# Fitting a minibinder to a DUF7768 protein

The starting design is a 64-residue minibinder that lays two helices against its target, a DUF7768 domain-containing protein from Oscillospiraceae. All structures and binding effects here are computed predictions, with no experiments behind them.

Target sequence: MNKNILMSSFEAEMTMKLLNYNRTFRKAYICSPLKAPTVNEFFKNIELARCYVNYATEHMCVYGKAPHAVLPTILGDNSPAERALALEFGLKLLEQCDILYVCGNRISEGMKGEIGKAASLGMPIVVFDEELFVTVKKIATANGAPKQQVSLDLKHTALSSVDPDSFIDRMVSADD

Starting binder: MSLEERILERIKKFLKKLLSSVFFHIEKFESSSSKEDKFKAFAKAISEANQIEFVKDLDKFLLK

Predicted starting complex, target first:
Amino acid sequence: MNKNILMSSFEAEMTMKLLNYNRTFRKAYICSPLKAPTVNEFFKNIELARCYVNYATEHMCVYGKAPHAVLPTILGDNSPAERALALEFGLKLLEQCDILYVCGNRISEGMKGEIGKAASLGMPIVVFDEELFVTVKKIATANGAPKQQVSLDLKHTALSSVDPDSFIDRMVSADD
Amino acid sequence: MSLEERILERIKKFLKKLLSSVFFHIEKFESSSSKEDKFKAFAKAISEANQIEFVKDLDKFLLK
């Protein structure tokens, strides 16, 4: 008998409860930087996106969707066809979300497109970095959103990644 | 190898890693003594398991 089949009845019950509970959560599209000048920064951005999803689950009861945490390992960056598939899938996923979370401490060109799309869809947009709030409002209003569609949440500023190495350490310190 | 075959191979590789991560956090949940640490491990397991649903949606999208 292999270990992969044997989940204790307690583990199975807890898994089902959390999966069912998580499926009733609001779906948040995680909008954060991906592209970077160096390979190290690129992979840090992927890890940050994964951490934003984990934070949303643990602290906000929100089902975070972050295509840029997954797709770079599946769809090649150097393939125009694969990049087009990644963009198309990301936009379809965004249309299925209830809210946009603008995470991180900067706005990339790709993020401007996602913010603009969310604005045109009438999707609420939440910002966690006070310095980005004006910029995000400008992008959203340019795409037809009323100003109240964009809000600032200072209760969850961990999502602004002001200290990204410390944030990643807290989110992945399971071996503490 | 075709584009679809390469993407499918990468999906399979990613799913194997993801399942290993889910089971690691479930084991950490079982071995943890405090309610806070148990919940933290379980929340991580669920967050990782959500990526399985994401990848299933991607696979369905690519196969239409």
């Amino acid at each position: 008998m292999n270990k992969n089949i044997l989940m204790s009845s307690f583990e199975a019950e807890m898994t089902m409860k959390l999966l069912n509970y998580n499926r009733t959560f609001r779906k948040a599209y995680i909008c954060s930087p991906l592209k970077a000048p160096t390979v190290n920064e690129f992979f840090k951005n992927i890890e940050l996106a994964r951490c934003y999803v984990n934070y949303a689950t643990e602290h906000m009861c929100v089902y975070g969707k972050a295509p840029h945490a997954v797709l770079p390992t599946i769809l090649g960056d150097n393939s125009p066809a694969e990049r087009a598939l990644a963009l198309e899938f990301g936009l379809k996923l965004l249309e299925q979300c209830d809210i946009l979370y603008v995470c991180g401490n900067r706005i990339s060109e790709g993020m401007k497109g996602e913010i603009g799309k969310a604005a045109s869809l009438g999707m609420p947009i939440v910002v966690f970095d006070e310095e980005l709030f004006v910029t995000v409002k400008k992008i959203a209003t340019a795409n037809g959103a009323p100003k109240q569609q964009v809000s600032l949440d200072l209760k969850h500023t961990a999502l602004s990644s002001v200290d990204p190495d410390s944030f990643i350490d807290r989110m992945v310190s399971a071996d503490d | 190898m075709s584009l679809e075959e390469r993407i499918l191979e990468r999906i399979k590789k990613f799913l194997k890693k993801l399942l290993s991560s889910v089971f690691f956090h479930i084991e950490k949940f079982e071995s943890s003594s405090s309610k806070e640490d148990k919940f933290k491990a379980f929340a991580k397991a669920i967050s990782e398991a959500n990526q399985i649903e994401f990848v299933k949606d991607l696979d369905k999208f690519l196969l239409k």

On the binder's first helix, Arg6 and Arg10 form salt bridges with target Glu82, while Ile11 and Phe14 rest on target Ile74. On its second helix, Phe54, Leu58 and Phe61 cover a largely hydrophobic patch around target Phe89. Farther back along that helix, Phe42 and Ile46 meet target Leu18 and Asn22, respectively.

Each mutant is built from the running best binder and compared with it.

## Around target Glu82 and Phe89

What does Leu3→Trp do near the start of the first helix?

Result: Predicted binding is essentially unchanged, and Leu3 stays. Tryptophan keeps leucine's packing against target Glu82, adds a hydrogen bond to it and reaches target Leu85. Extra contacts alone do not ensure a gain.

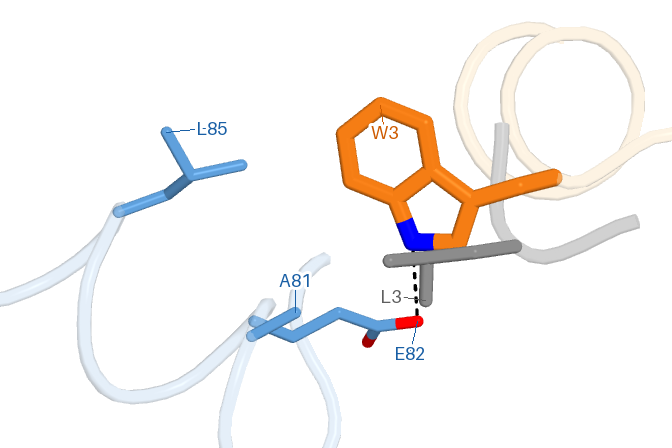
Leu3→Trp, with the old side chain gray, the new one orange, and target Ala81, Glu82 and Leu85 blue. Only one of the repeated predictions is pictured each time, with dashes for its possible hydrogen bonds; a bond that most other predictions lack is treated as absent in the text.

How does Arg10→Leu fare on the same helix?

Result: This mutant is a poorer predicted binder. Arginine packs against target Ile74, hydrogen-bonds to its backbone and pairs with target Glu82. The mutant cannot be placed reliably, plausibly because leucine can supply neither polar interaction.

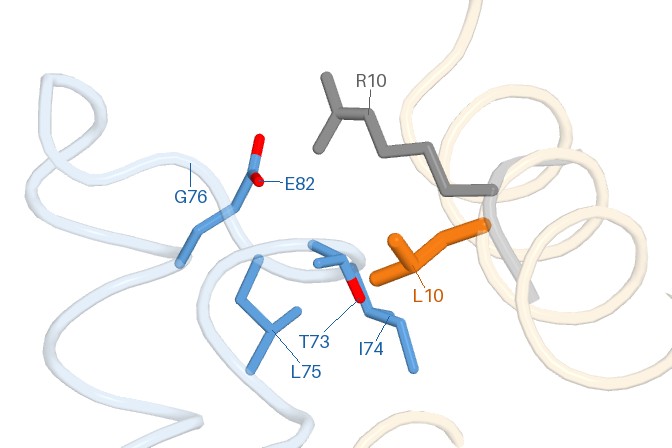
Arg10→Leu, laid onto the earlier design's pose, near target Ile74 and Glu82.

What happens when Arg10→Lys joins Asn50→Met and Phe54→Tyr on the second helix?

Result: Predicted binding is reduced. The substitutions alter Arg10's links to target Ile74 and Glu82, Asn50's hydrogen-bonding group at target Asn22, and Phe54's ring among target Pro67, Val70, Leu71, Phe89 and Leu93. The new arrangement is uncertain, and no single substitution can be blamed.

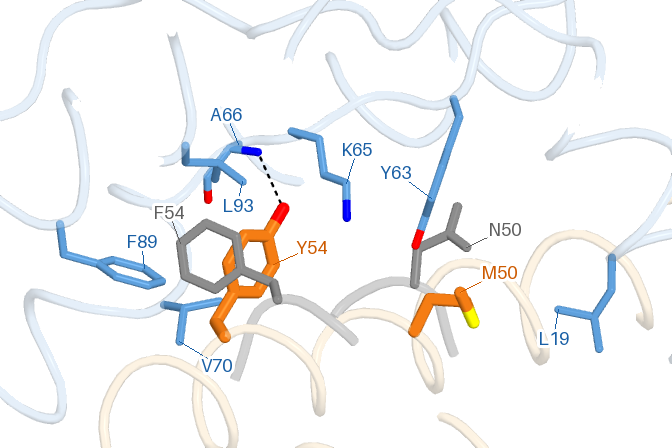
Phe54→Tyr and Asn50→Met near target Tyr63, Val70, Phe89 and Leu93.

What follows from Leu58→Phe in the hydrophobic patch?

Result: The substitution is expected to enhance affinity and enters the running best. Both side chains touch target Leu71 and Phe89, but phenylalanine reaches target Leu75 in place of Ile74. Binder Phe14 also picks up target Thr73. The larger ring probably fills this nonpolar space more fully.

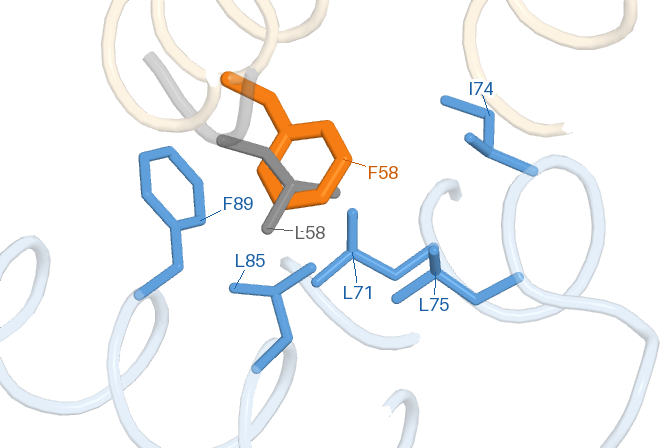
Leu58→Phe among target Leu71, Ile74, Leu75 and Phe89.

## Around target Asn22, Tyr63 and Glu11

How does Asn50→Asp affect the middle of the second helix?

Result: The mutant is inferior by the score. Aspartate retains asparagine's packing against target Tyr63, hydrogen-bonds to it and pairs with target Lys65. Elsewhere, binder Phe23 gains target Phe10, but binder Glu48 loses its salt bridge to target Arg50. That loss, or the cost of partly burying a charge, may outweigh the gains.

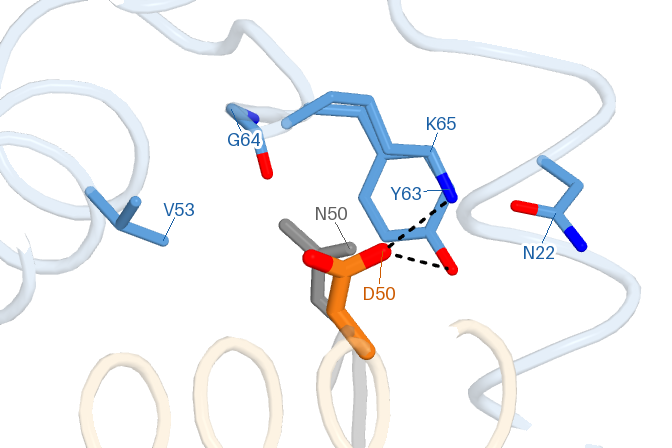
Asn50→Asp beside target Asn22, Tyr63 and Lys65.

Does Ile46→Leu, an exchange between isomers, matter?

Result: Predicted binding is improved, and Leu46 is carried forward. Leucine keeps isoleucine's contacts with target Tyr21, Asn22 and Thr57 and adds Leu18 and Phe25, while its backbone hydrogen-bonds to Asn22. Gains elsewhere include a salt bridge from binder Lys28 to target Asp175. Branching farther from the backbone may let the helix settle more closely.

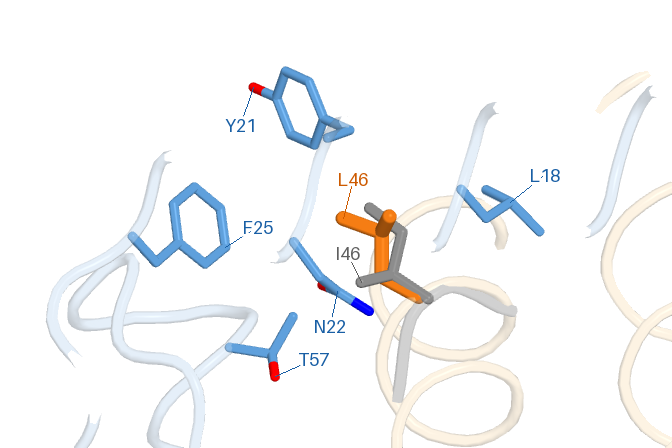
Ile46→Leu among target Leu18, Tyr21, Asn22, Phe25 and Thr57.

What is the effect of Phe23→Glu on the first helix?

Result: It is predicted to destabilize the complex severely. Phenylalanine lies against target Glu11, whereas glutamate puts a negative charge beside that acid and probably repels it. Polar links to target Asp175, Met171 and Asn54 also disappear.

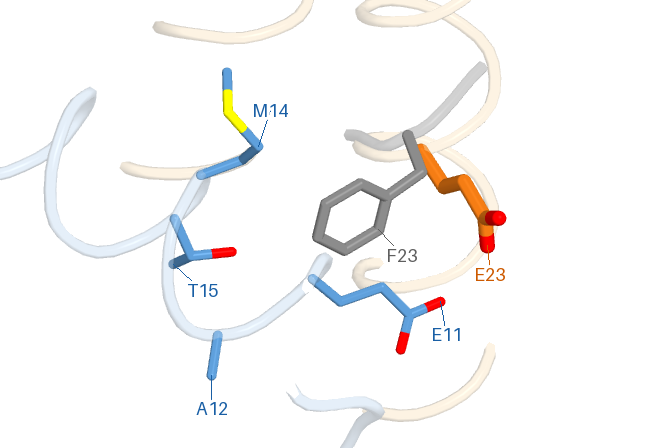
Phe23→Glu near target Glu11, Met14 and Thr15.

What does adding a hydroxyl through Phe42→Tyr do on the second helix?

Result: The mutant is a better predicted binder and becomes the running best. The ring stays on target Leu18 and trades target Tyr21 for Asn22, with which it forms a hydrogen bond. Tyrosine seems to suit this partly polar surface, despite losses elsewhere that include binder Lys28's salt bridge.

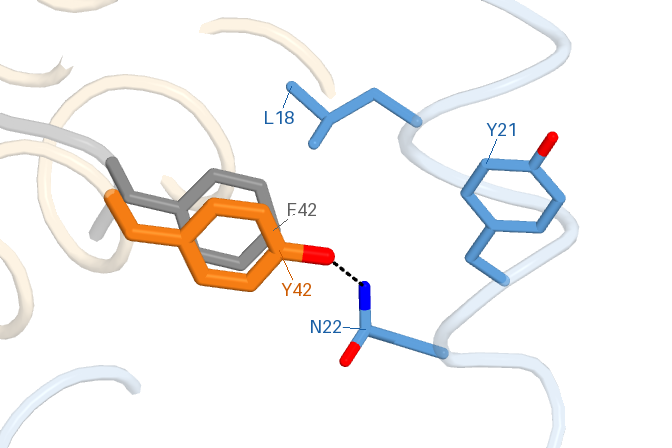
Phe42→Tyr beside target Leu18, Tyr21 and Asn22.

## Along the second helix and its neighbours

How does the design respond to Leu46→Tyr?

Result: Predicted binding is sharply reduced. Tyrosine hydrogen-bonds to target Asn22 and reaches Leu19 and Tyr63, but gives up leucine's contacts with target Leu18 and Phe25. Neighbouring binder Ser47 loses its packing too, suggesting that the ring is too bulky to sit as leucine does.

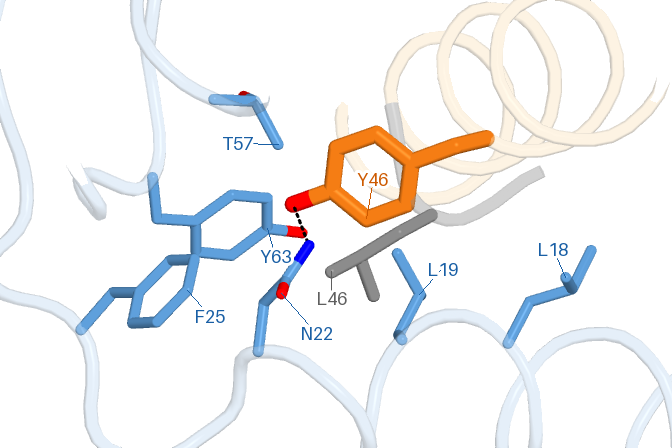
Leu46→Tyr among target Leu18, Leu19, Asn22, Phe25 and Tyr63.

What about Phe61→Tyr, near the end of the helix?

Result: This substitution is expected to reduce affinity. Tyrosine preserves the contacts with target Glu88, Phe89 and Lys92, adds Leu85 and hydrogen-bonds to Glu88. These local contacts do not explain the decline, although binder Lys44 loses a distant salt bridge to target Asp175.

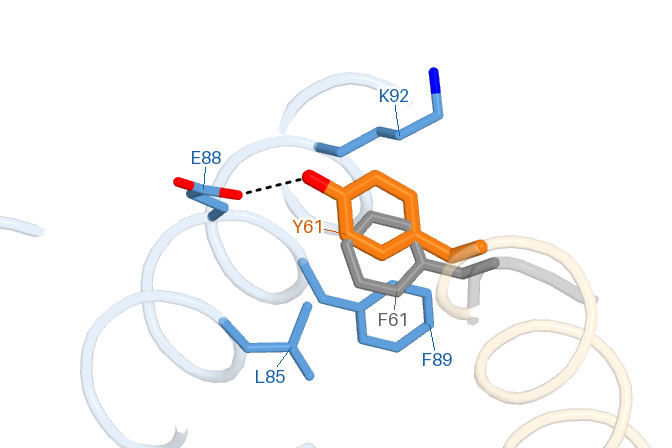
Phe61→Tyr against target Leu85, Glu88, Phe89 and Lys92.

How do Tyr42→Phe, Lys44→Met and Asp59→Leu perform together?

Result: The mutant is far inferior by the score. The binder shifts, with position 42 losing its hydrogen bond to target Asn22 and position 44 exchanging its salt bridge for packing against target Asn54 and Met171. Position 59 has no lasting target contact in either form. The lost polar links may contribute, but the effects cannot be separated.

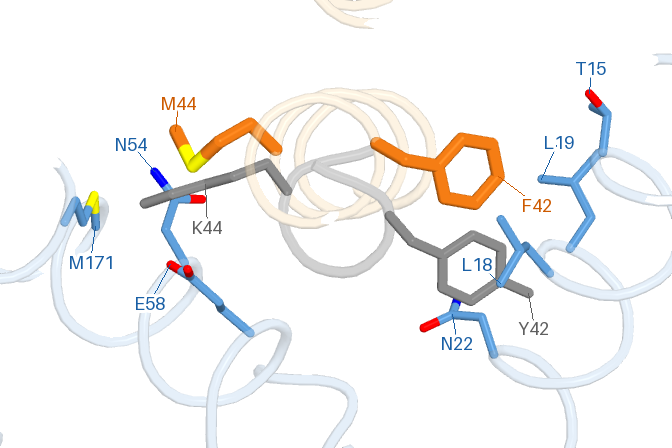
Tyr42→Phe and Lys44→Met near target Leu18, Asn22, Asn54 and Met171.

What comes of combining Leu19→Pro, Asn50→Gly and Phe58→Tyr?

Result: The combination is expected to reduce affinity greatly. Beforehand, Leu19 touches target Met7 and Glu11, Asn50 hydrogen-bonds to target Gly64 and Lys65, and Phe58 occupies the hydrophobic patch. Afterwards, no dependable placement emerges. Proline and glycine tend to weaken helices, and burying a hydroxyl is costly, so any of the three could contribute.

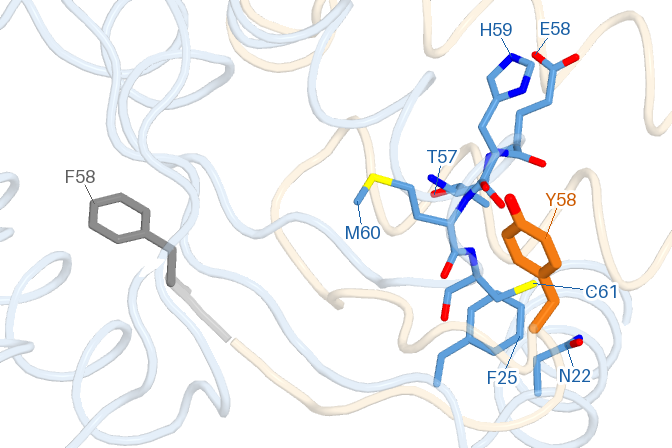
Phe58→Tyr, laid onto the earlier design's pose, with target Asn22, Phe25, Thr57 and Glu58.

Where does Leu46→Phe leave the design?

Result: It becomes a much poorer predicted binder. Phenylalanine keeps target Leu18 and Thr57 but leaves Asn22 and Phe25 for Asn54 and Glu58. Taken with the tyrosine mutant, this suggests that the aromatic ring itself fits badly.

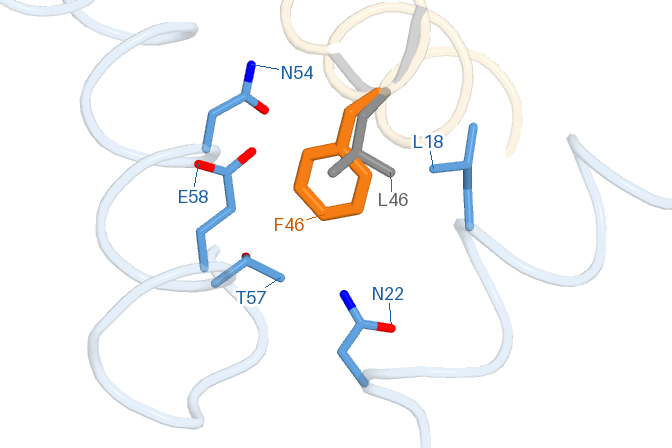
Leu46→Phe, with the old binder laid onto the new pose, near target Leu18, Asn54, Thr57 and Glu58.

What does the reversal Leu46→Ile do now that binder Tyr42 is present?

Result: Predicted binding is greatly reduced. Isoleucine touches target Leu18, Tyr21 and Thr57 but misses leucine's partners Asn22 and Phe25. Since the two side chains are equal in size, shape is the likely cause.

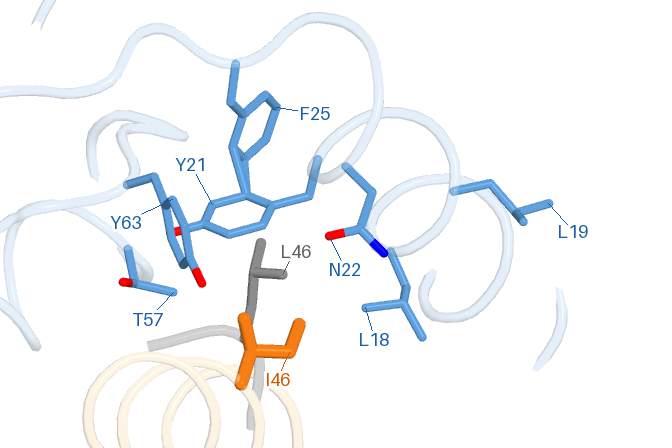
Leu46→Ile among target Leu18, Tyr21, Asn22, Phe25 and Thr57.

## The edges of the interface

Does Lys64→Arg at the binder's tail make a difference?

Result: Predicted binding is about the same, so Lys64 remains. Lysine has no persistent partner, while arginine forms a salt bridge with target Glu88. An ion pair on a flexible, exposed end may be worth little.

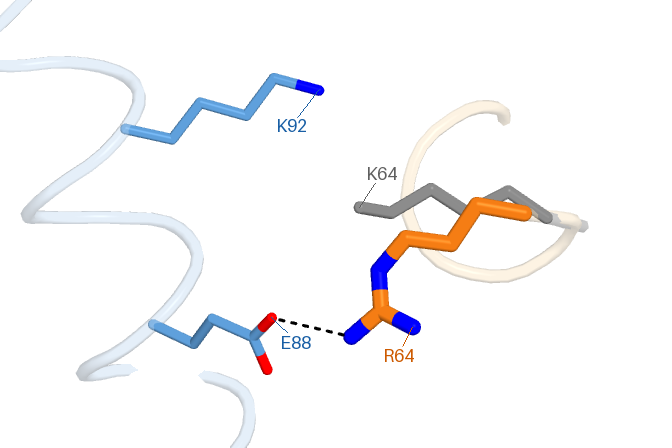
Lys64→Arg near target Glu88 and Lys92.

What happens when Glu48→Lys reverses a charge on the second helix?

Result: The substitution is predicted to destabilize the complex. A salt bridge to target Arg50 gives way to one with target Asp176. Binder Lys44 also loses target Asp175, and binder Leu46 loses target Phe25, so the new pairing may draw the helix out of position.

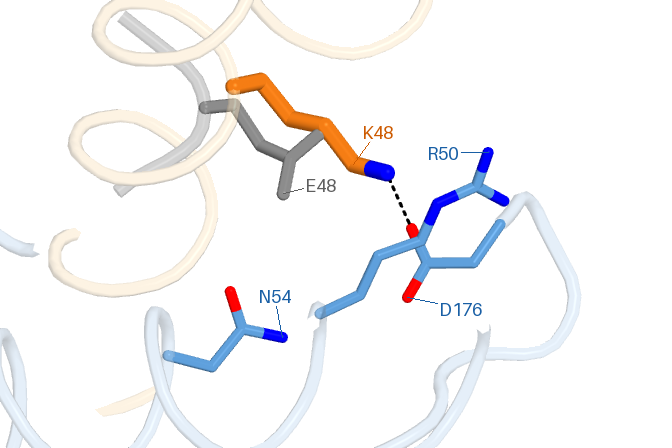
Glu48→Lys with target Arg50, Asn54 and Asp176.

What is the joint effect of Val22→Lys, Glu36→Lys and Lys44→Arg, spread across both helices?

Result: The mutant is superior by the score, and all three substitutions enter the running best. Positions 22 and 36, previously without stable partners, form salt bridges with target Glu11 and Asp169, respectively. Position 44 loses its bridge to target Asp175. The binder shifts, restoring Arg10's pairing with target Glu82 and taking Tyr42 off target Leu18. Better charge matching is a plausible reason, but the credit belongs to the set.

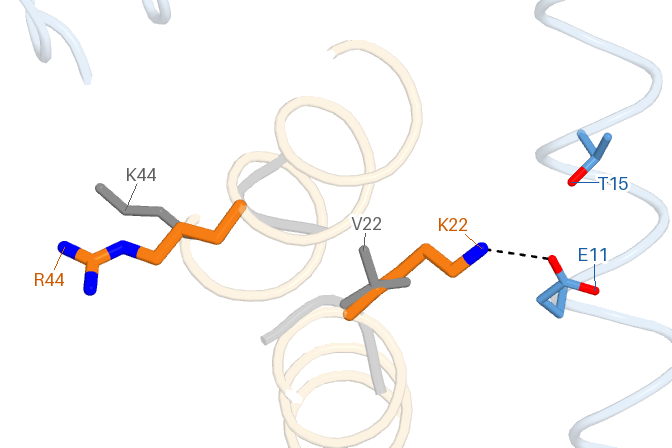
Lys44→Arg and Val22→Lys, with the old binder laid onto the new pose, and target Glu11 and Thr15.

How does Ala43→Gln fare on the second helix?

Result: Predicted binding is effectively unchanged, and Ala43 is retained. The binder's backbone here already hydrogen-bonds to target Asn54. Glutamine adds a side-chain bond to the same residue, perhaps only repaying the cost of holding it still.

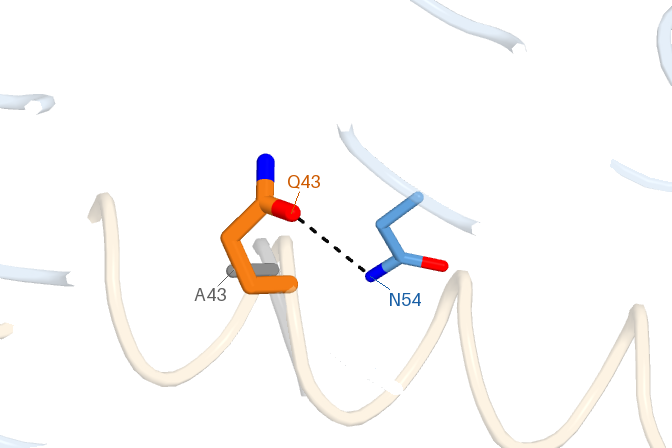
Ala43→Gln beside target Asn54.

What does Phe29→His do on the first helix?

Result: It yields a poorer predicted binder. Phenylalanine rests against target Phe10, whereas histidine finds no consistent partner, and binder Phe23 and Ile26 lose contact with target Glu11. The smaller, more polar ring probably matches this aromatic surface less well.

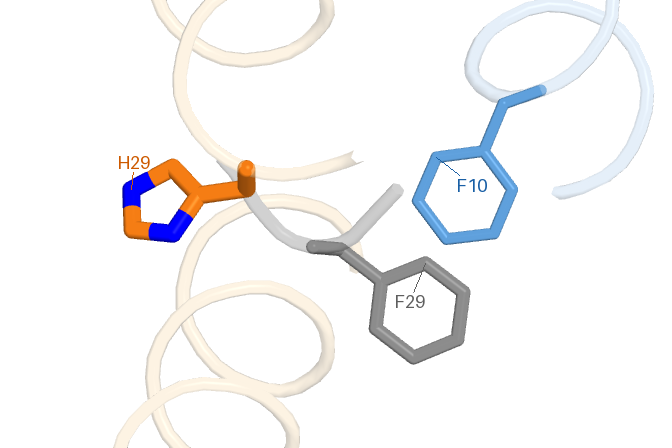
Phe29→His beside target Phe10.

## What this target wants from a binder

The overall best design carries Val22→Lys, Glu36→Lys, Phe42→Tyr, Lys44→Arg, Ile46→Leu and Leu58→Phe. It is a far better predicted binder than the start, and its interface is modelled with confidence.

Final binder: MSLEERILERIKKFLKKLLSSKFFHIEKFESSSSKKDKFKAYARALSEANQIEFVKDFDKFLLK

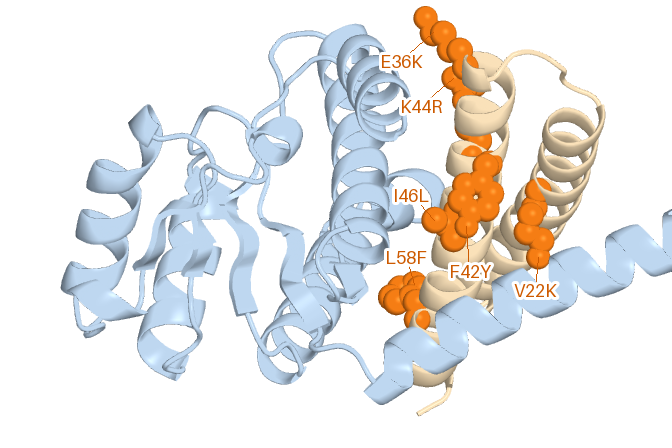
The whole final complex, with the target pale blue, the binder pale orange and the side chains that differ from the start as orange spheres.

The predictions favor a nonpolar aromatic core, with binder Phe54, Phe58 and Phe61 covering the patch around target Leu71, Leu85 and Phe89. Every mutant with tyrosine at one of these positions does worse, although only position 61 is tested that way alone. On the first helix, they favor Arg10 at target Ile74 and Glu82, Phe23 against target Glu11, and Phe29 against target Phe10.

Binder position 46 is especially sensitive to shape, with leucine preferred to isoleucine, phenylalanine and tyrosine. Position 42 does better with tyrosine than with phenylalanine. Both preferences come from before the binder shifts. In the final model, Leu46 meets target Met14, Leu18, Asn54 and Glu58, while Tyr42 lies on target Phe10 and Met14 and hydrogen-bonds to target Lys17.

Around the edges, the predictions favor lysines at binder positions 22 and 36 facing target acids, as part of a set with Arg44, along with glutamate at 48 and neutral asparagine at 50. They argue against placing an acid beside target Glu11, and more tentatively against helix-weakening residues. An added hydrogen bond or salt bridge is not enough to justify a substitution, so weigh it against the packing and pairing it displaces.